Scientist: A methionine on one of the target's helices lies against two phenylalanines and a leucine of our nanobody. The target is a Geodermatophilus amargosae protein annotated as polyketide cyclase / dehydrase and lipid transport.

Its sequence, possibly a single domain, is: MVDAPVDDVWRVLGDFGAMPTCLTAVVDCRLEGGAVGRGPVGAVRAITVRSGAVVRERLLGHDEVRRSVRYEIVGANRFPVRSYRVQAGAWAVTSTGQTFVRLAVDFDADAADEPVAAEMITANYDVLLRDLAAHVTGTPARP

The starting nanobody is: QVQLQESGGGLVQAGGSLRLSCAASGNVDSILETGWYRQAPGKEREFVAAIFKEGGLLYADSVKGRFTISRDNAKNTVYLQMNSLKPEDTAVYYCASNFERYWGQGTQVTVSS

This is the structural model for those sequences.
Amino acid sequence: MVDAPVDDVWRVLGDFGAMPTCLTAVVDCRLEGGAVGRGPVGAVRAITVRSGAVVRERLLGHDEVRRSVRYEIVGANRFPVRSYRVQAGAWAVTSTGQTFVRLAVDFDADAADEPVAAEMITANYDVLLRDLAAHVTGTPARP
Amino acid sequence: QVQLQESGGGLVQAGGSLRLSCAASGNVDSILETGWYRQAPGKEREFVAAIFKEGGLLYADSVKGRFTISRDNAKNTVYLQMNSLKPEDTAVYYCASNFERYWGQGTQVTVSS
């Protein structure tokens, strides 16, 4: 749950080229091929993290009405998975004025790797949601 | 905030062993993941191993079977046991938590042939 109106949350969450820069571990994010802003479907964002590693993600879908975005990791993958797709969305909670954010991940991994992959994905979401909430509410990012 | 402090680096002969420590302080209950990274001169920092709050372990292929990550929750300390060390393991080793959100200062490991 994020203590902000859904339009404020979605403005950040749905900005494919800029959203990763709200995360503390990210030092840069750029859209490849001259794409800007929220990007067309098929755009790739290159996310540089503090270690210097670059994670590349392709936009698969963007729905302003449903406040939903889908993307996948492309290229080199440091997770113990063969494929990794995310659907992120935001919904208003009218009784509180808050926003519910959900990230759903579909991944393919060897059976031996599935438990650690699931745990890694869950922990990564928790960190992402903490940073997103801090950014949107103006609260300094911290645990 | 979380603060991380590495220790245990040093000089060791090839085939030897070292144990690195990463002591956490501050808001340690917020830690979901602690990982080790290393950076050799002139190279990019690379992932080595991670331990997750619920016990999941992950190792880079280059260290699998030689390195073991573990945790002592009473001391808020994560360890990297490094066995069968090779000259290629020479690097500054860093710990980080919550997916690179917090970093230690690094500790030098030098493996001589």

Numbering each chain sequentially, with no antibody scheme, how do the two meet?

Colleague: That methionine is Met120. The nanobody's three CDR loops all touch its helix, and CDR3 also reaches the target's Val49, Arg50 and Ser51. Every structure and effect on binding here comes from a computational prediction, and none is measured.

Scientist: What happens when we change Glu54 to Arg in the binder's CDR2?

Colleague: Predicted affinity increases, and this mutant becomes the current lead. Both residues lie against the target's Glu119 and hydrogen-bond to it through their backbone. With the contacts unchanged, the likely benefit is the removal of a negative charge beside another. The arginine forms no salt bridge in the model.

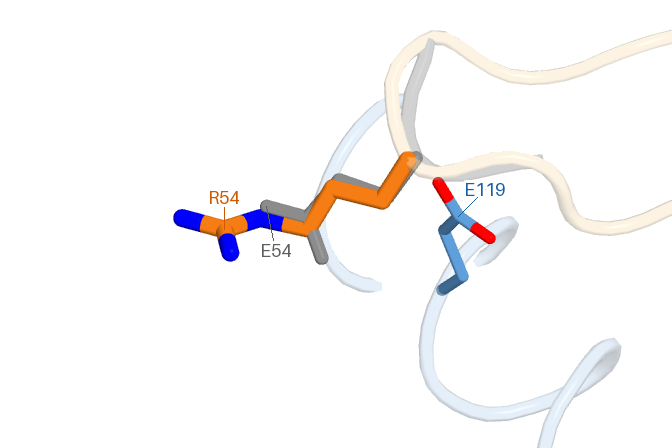
Glu54 to Arg, with the old side chain in gray, the new one in orange and the target's Glu119 in blue. Throughout, dashed lines are the polar contacts of just the one model drawn; the text counts only contacts that most of the models share.

Scientist: And Phe52 to Tyr, in the same loop?

Colleague: That decreases predicted affinity, so phenylalanine stays. Either ring touches the target's Val116, Glu119 and Met120. Tyrosine adds a hydroxyl without gaining a hydrogen bond to the target, so I infer that extra bulk and polarity suit this largely hydrophobic patch poorly.

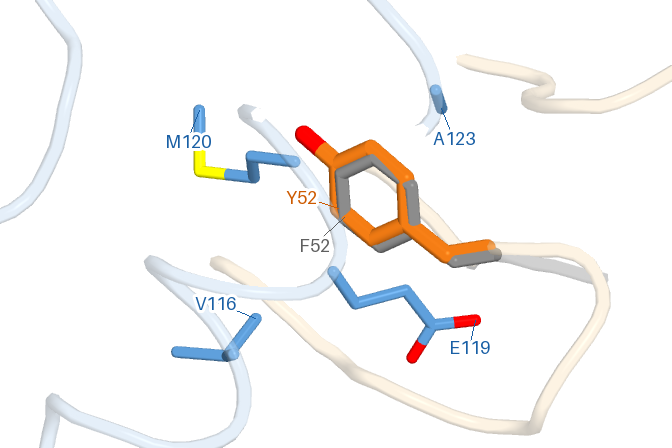
Phe52 to Tyr beside the target's Val116, Glu119, Met120 and Ala123.

Scientist: Over in CDR1, what does Ser30 to His do?

Colleague: Predicted affinity is about the same, and the current lead keeps serine. Both residues rest against the target's Pro143 and make a backbone hydrogen bond to its Arg130. That bond needs no particular side chain, which may explain the tolerance.

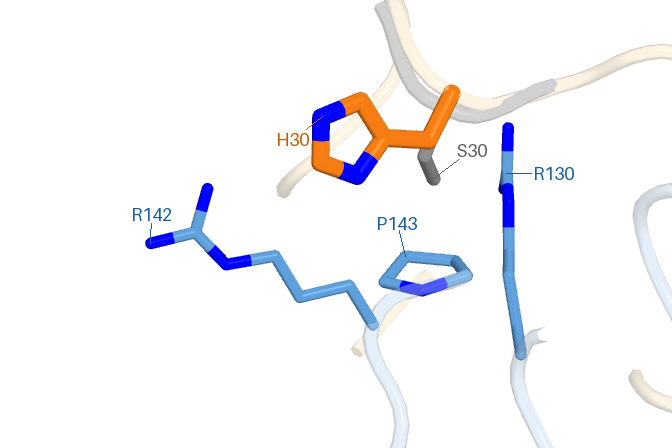
Ser30 to His near the target's Arg130, Arg142 and Pro143.

Scientist: Suppose we change the binder's Phe52 to Leu.

Colleague: This gives an increase in predicted affinity, so Leu52 joins Arg54 in the current lead. Leucine keeps the contacts with the target's Glu119 and Met120 and gives up Val116. A lost contact does not itself explain a gain, but a smaller nonpolar side chain may settle against the helix more easily, which also fits the tyrosine result.

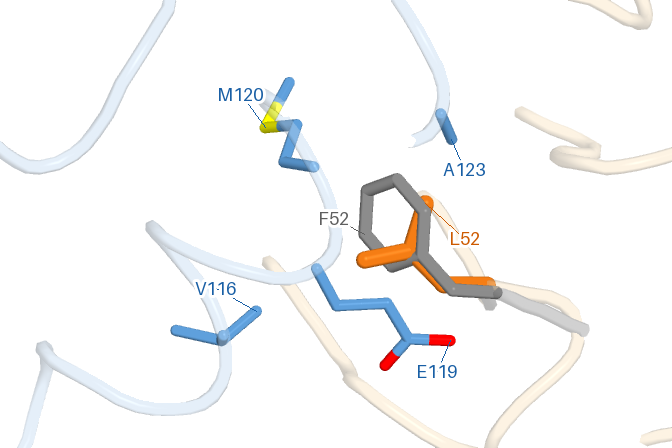
Phe52 to Leu with the target's Val116, Glu119, Met120 and Ala123.

Scientist: Further along CDR2, how does Leu58 to Tyr fare?

Colleague: It leaves predicted affinity essentially unchanged and is not carried forward. Tyrosine covers the target's Pro80 and Met120, as leucine does. Elsewhere, the binder's Glu100 gains a salt bridge with the target's Arg78, but the mutant shows no net benefit.

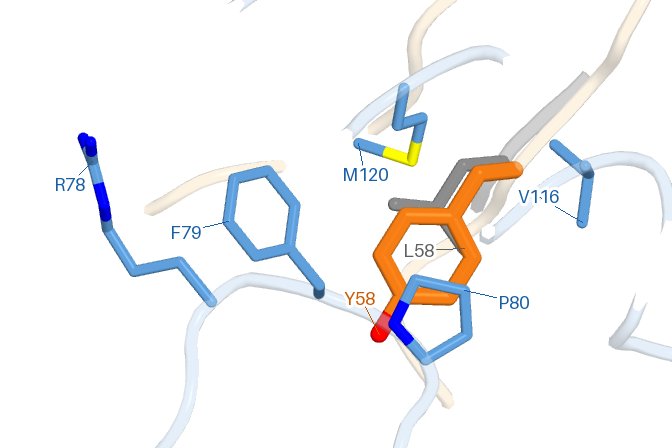
Leu58 to Tyr among target residues including Arg78, Pro80 and Met120.

Scientist: What about Leu58 to Asn?

Colleague: Predicted affinity holds steady, and leucine remains. Asparagine still touches the target's Met120 but no longer reaches Pro80. Since a small polar residue does about as well as a large aromatic one, the Pro80 contact seems to contribute little.

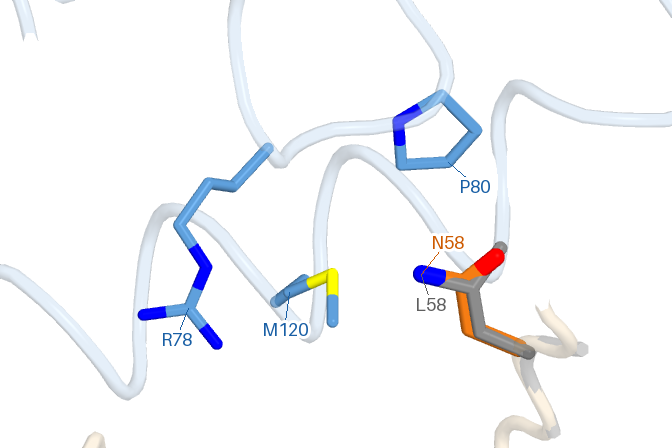
Leu58 to Asn alongside the target's Arg78, Pro80 and Met120.

Scientist: Moving to CDR3, what comes of Phe99 to Tyr?

Colleague: A large decrease in predicted affinity, so the substitution is dropped. Phenylalanine sits against the target's Met120, Ala123 and Asn124. Tyrosine keeps those neighbors, adds contact with Arg78 and hydrogen-bonds to the backbone of Met120. The contacts alone would suggest a gain. Perhaps fitting a hydroxyl here and stripping away its water costs more than the bond returns.

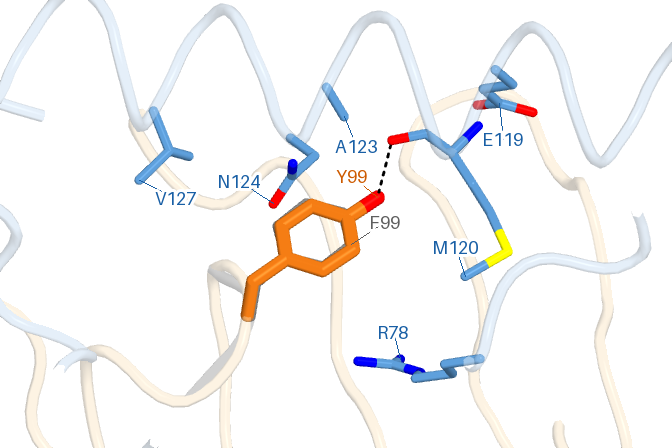
Phe99 to Tyr with target residues including Arg78, Met120, Ala123 and Asn124.

Scientist: Next door in the binder, what is the effect of Glu100 to Trp?

Colleague: Predicted affinity decreases sharply, and glutamate stays. Glutamate lies against the target's Val49 and Ser51 and is hydrogen-bonded to the backbone of Arg50 and Ser51, as well as to the serine side chain. Tryptophan retains only a packing contact with Ser51, and the binder's neighboring Arg101 loses its backbone hydrogen bond to Arg50. The bulky ring apparently disrupts a polar network holding CDR3 to this target loop.

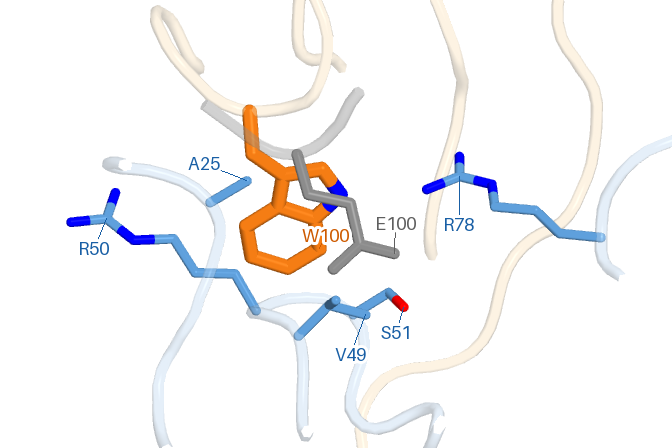
Glu100 to Trp beside the target's Val49, Arg50, Ser51 and Arg78.

Scientist: How about Leu32 to Phe in CDR1?

Colleague: This mutant shows a steep decrease in predicted affinity and is set aside. In the current lead, leucine touches the target's Ala123, while phenylalanine extends to Val127 and Arg130 too. Touching more residues need not mean fitting better. The rigid ring may crowd the helix, though the contacts do not establish that.

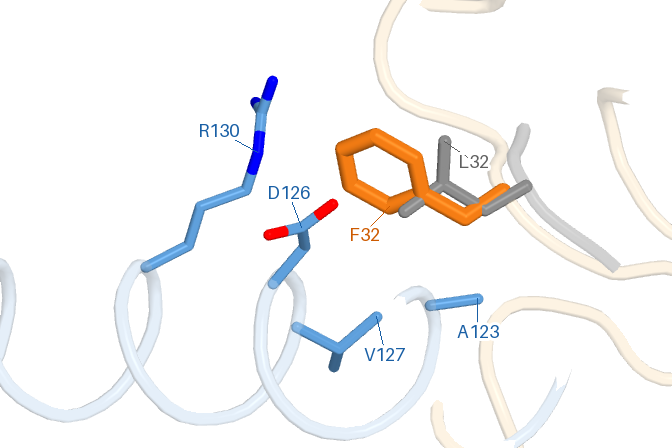
Leu32 to Phe near the target's Ala123, Asp126, Val127 and Arg130.

Scientist: And if we change Asn98 to Asp in CDR3?

Colleague: Predicted affinity increases, and the current lead now carries Asp98 with Leu52 and Arg54. The old and new side chains have nearly the same shape and both touch the target's Val127, so the contacts offer no explanation. One possibility is that the new negative charge is attracted to the target's nearby Arg130, although no salt bridge appears.

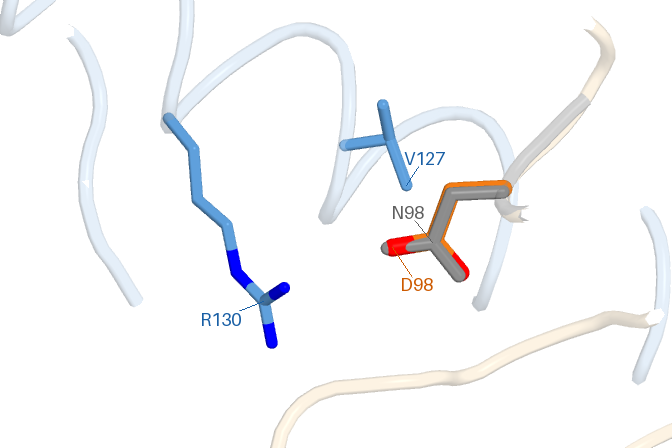
Asn98 to Asp with the target's Val127 and Arg130.

Scientist: What does the binder's Glu100 to Met give?

Colleague: It greatly decreases predicted affinity, so the current lead stands. Methionine preserves contact with the target's Val49 and Ser51, and its own backbone hydrogen-bonds to Arg50. But glutamate's side-chain hydrogen bonds are gone, and the binder's framework Trp103 loses touch with Ser51. Methionine is much closer to glutamate in size than tryptophan is, so the two mutants together point to the missing carboxylate as the main problem.

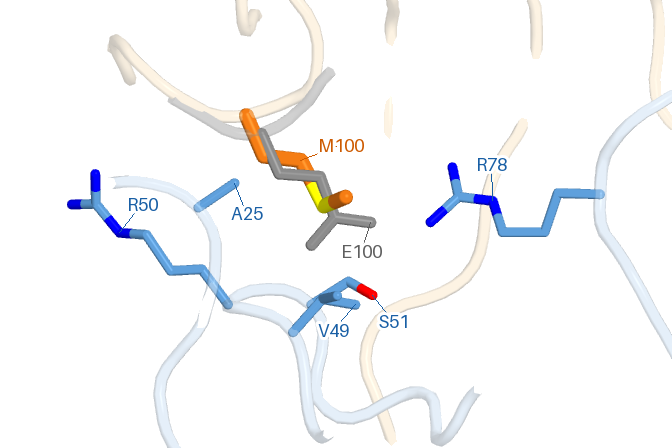
Glu100 to Met alongside the target's Val49, Arg50, Ser51 and Arg78.

Scientist: Staying in CDR3, how does Phe99 to His compare?

Colleague: Predicted affinity decreases by a wide margin, and phenylalanine is retained. Histidine touches the same target residues, Met120, Ala123 and Asn124, and adds hydrogen bonds to Arg78 and to the backbone of Met120 and Asn124. As with tyrosine, a more polar ring gains bonding and still fares much worse. That suggests this spot favors a nonpolar surface.

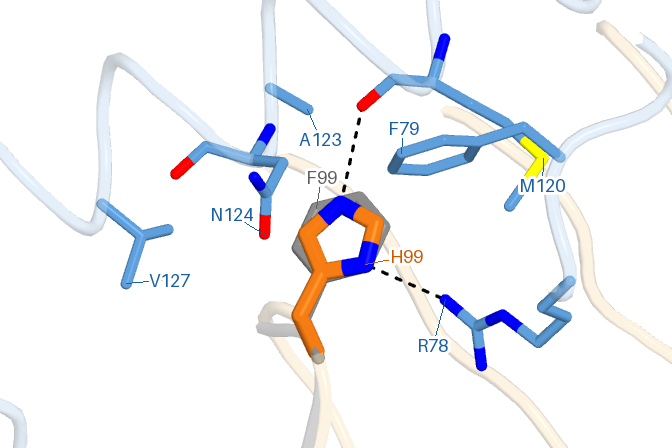
Phe99 to His among target residues including Arg78, Met120, Ala123 and Asn124.

Scientist: What happens with Gly56 to Tyr in CDR2?

Colleague: There is a decrease in predicted affinity, so glycine stays. Its backbone hydrogen-bonds to the target's Glu119. Tyrosine loses that bond and instead leans on Pro115, Val116 and Glu119. Having no side chain, glycine probably permits a close approach or a backbone shape that the bond requires.

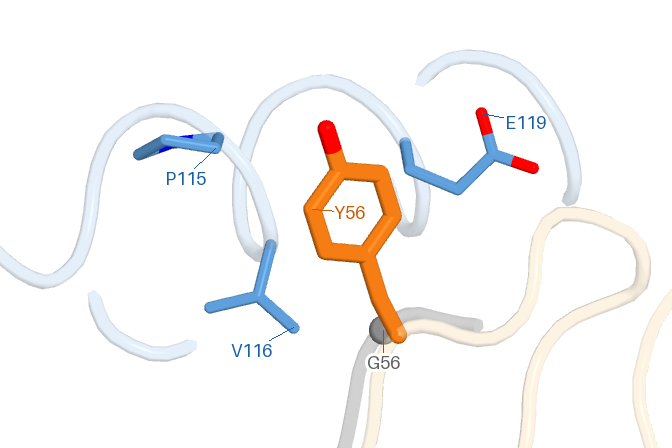
Gly56 to Tyr beside the target's Pro115, Val116 and Glu119.

Scientist: And the binder's Leu58 to Ile?

Colleague: No appreciable change in predicted affinity, so the current lead keeps leucine. Isoleucine stays on the target's Met120 and trades Pro80 for Val116. Every residue tried here touches Met120, and the surrounding contacts appear to matter little.

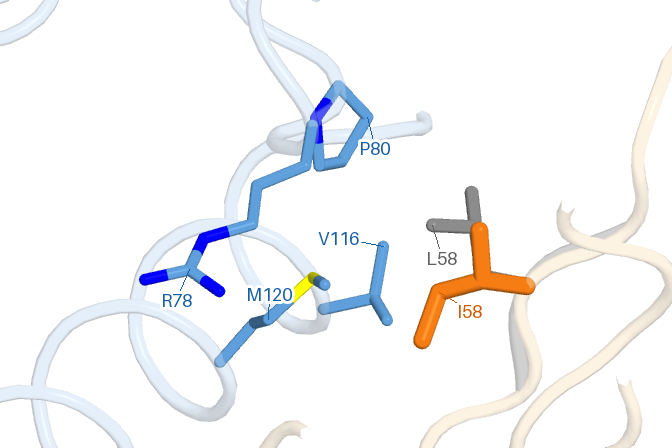
Leu58 to Ile with the target's Arg78, Pro80, Val116 and Met120.

Scientist: In the same loop, what about Arg54 to Gly?

Colleague: Predicted affinity stays roughly level, and arginine is kept. Glycine gives up the packing against the target's Glu119 but preserves the backbone hydrogen bond. This supports the idea that the earlier gain at this position comes from removing glutamate, since arginine's length and positive charge both seem dispensable.

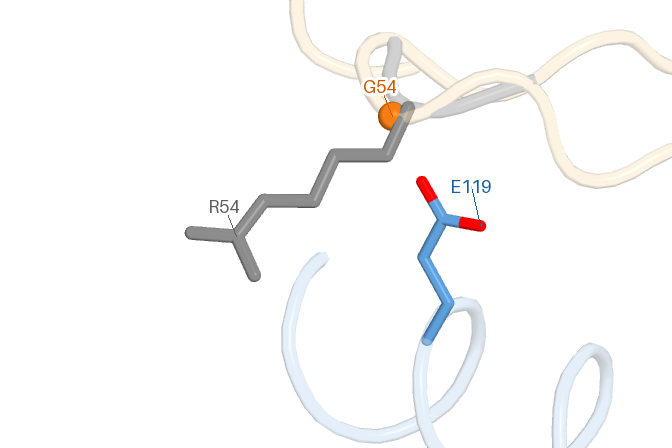
Arg54 to Gly next to the target's Glu119.

Scientist: What does Asp98 to Ala do in CDR3?

Colleague: It brings a large decrease in predicted affinity, so aspartate remains. Aspartate rests against the target's Val127, which alanine only grazes. The substitution removes both reach and charge. Either could matter, and the earlier comparison with asparagine suggests that charge plays some part.

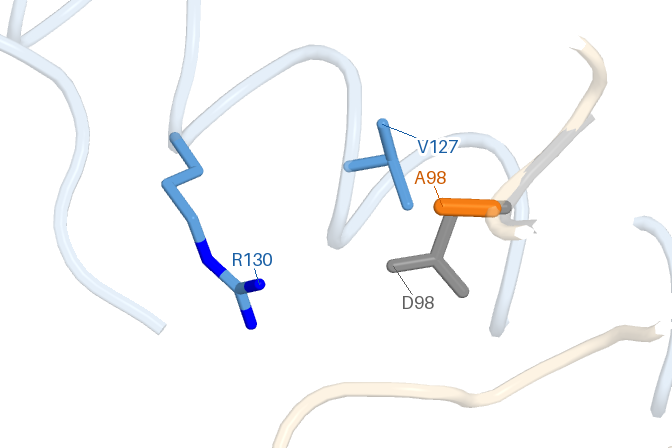
Asp98 to Ala near the target's Val127 and Arg130.

Scientist: Which design comes out best overall?

Colleague: The one combining Glu54 to Arg, Phe52 to Leu and Asn98 to Asp. Its predicted affinity is far higher than that of the starting nanobody, and its interface is modelled with confidence.

Its sequence is: QVQLQESGGGLVQAGGSLRLSCAASGNVDSILETGWYRQAPGKEREFVAAILKRGGLLYADSVKGRFTISRDNAKNTVYLQMNSLKPEDTAVYYCASDFERYWGQGTQVTVSS

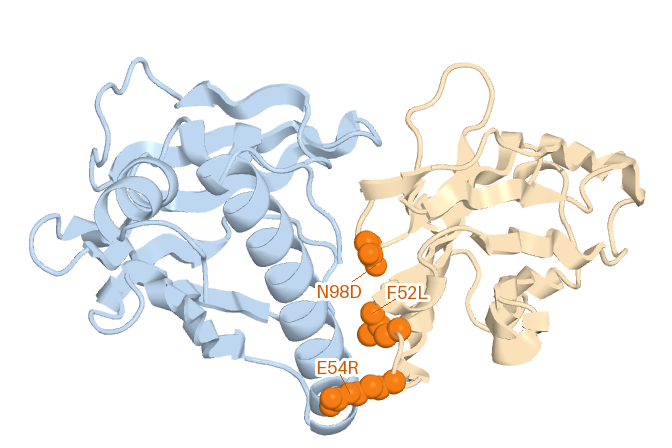
The whole final complex, with the target in pale blue, the binder in pale orange and the side chains that differ from the start as orange spheres.

Scientist: Does the interface differ beyond those substitutions?

Colleague: Yes. For example, the target's Arg78 starts in a salt bridge with the binder's Glu100. In the final model it pairs with the binder's Glu33 instead, hydrogen-bonds to framework Tyr37 and touches Phe47. No mutant isolates what that rearrangement contributes.

Scientist: So what does this target want from a binder?

Colleague: The predictions favor an interface carried chiefly by CDR3. There, the binder's Asp98 offers a short acidic side chain at the target's Val127, Phe99 lays a nonpolar ring on Met120, Ala123 and Asn124, and Glu100 supplies a carboxylate for the loop at Arg50 and Ser51. Along the target's helix, they favor leucine over the aromatic residues tried at binder positions 32 and 52. Near the target's Glu119, they favor glycine at binder position 56 and no negative charge at 54. Binder positions 30 and 58 tolerate the substitutions tried.

The changes to avoid, as predicted, are polar rings at 99, hydrophobic replacements for Glu100, trimming Asp98 to alanine, and added bulk at 32, 52 or 56. On this surface, matching side-chain size and polarity appears to matter more than adding contacts.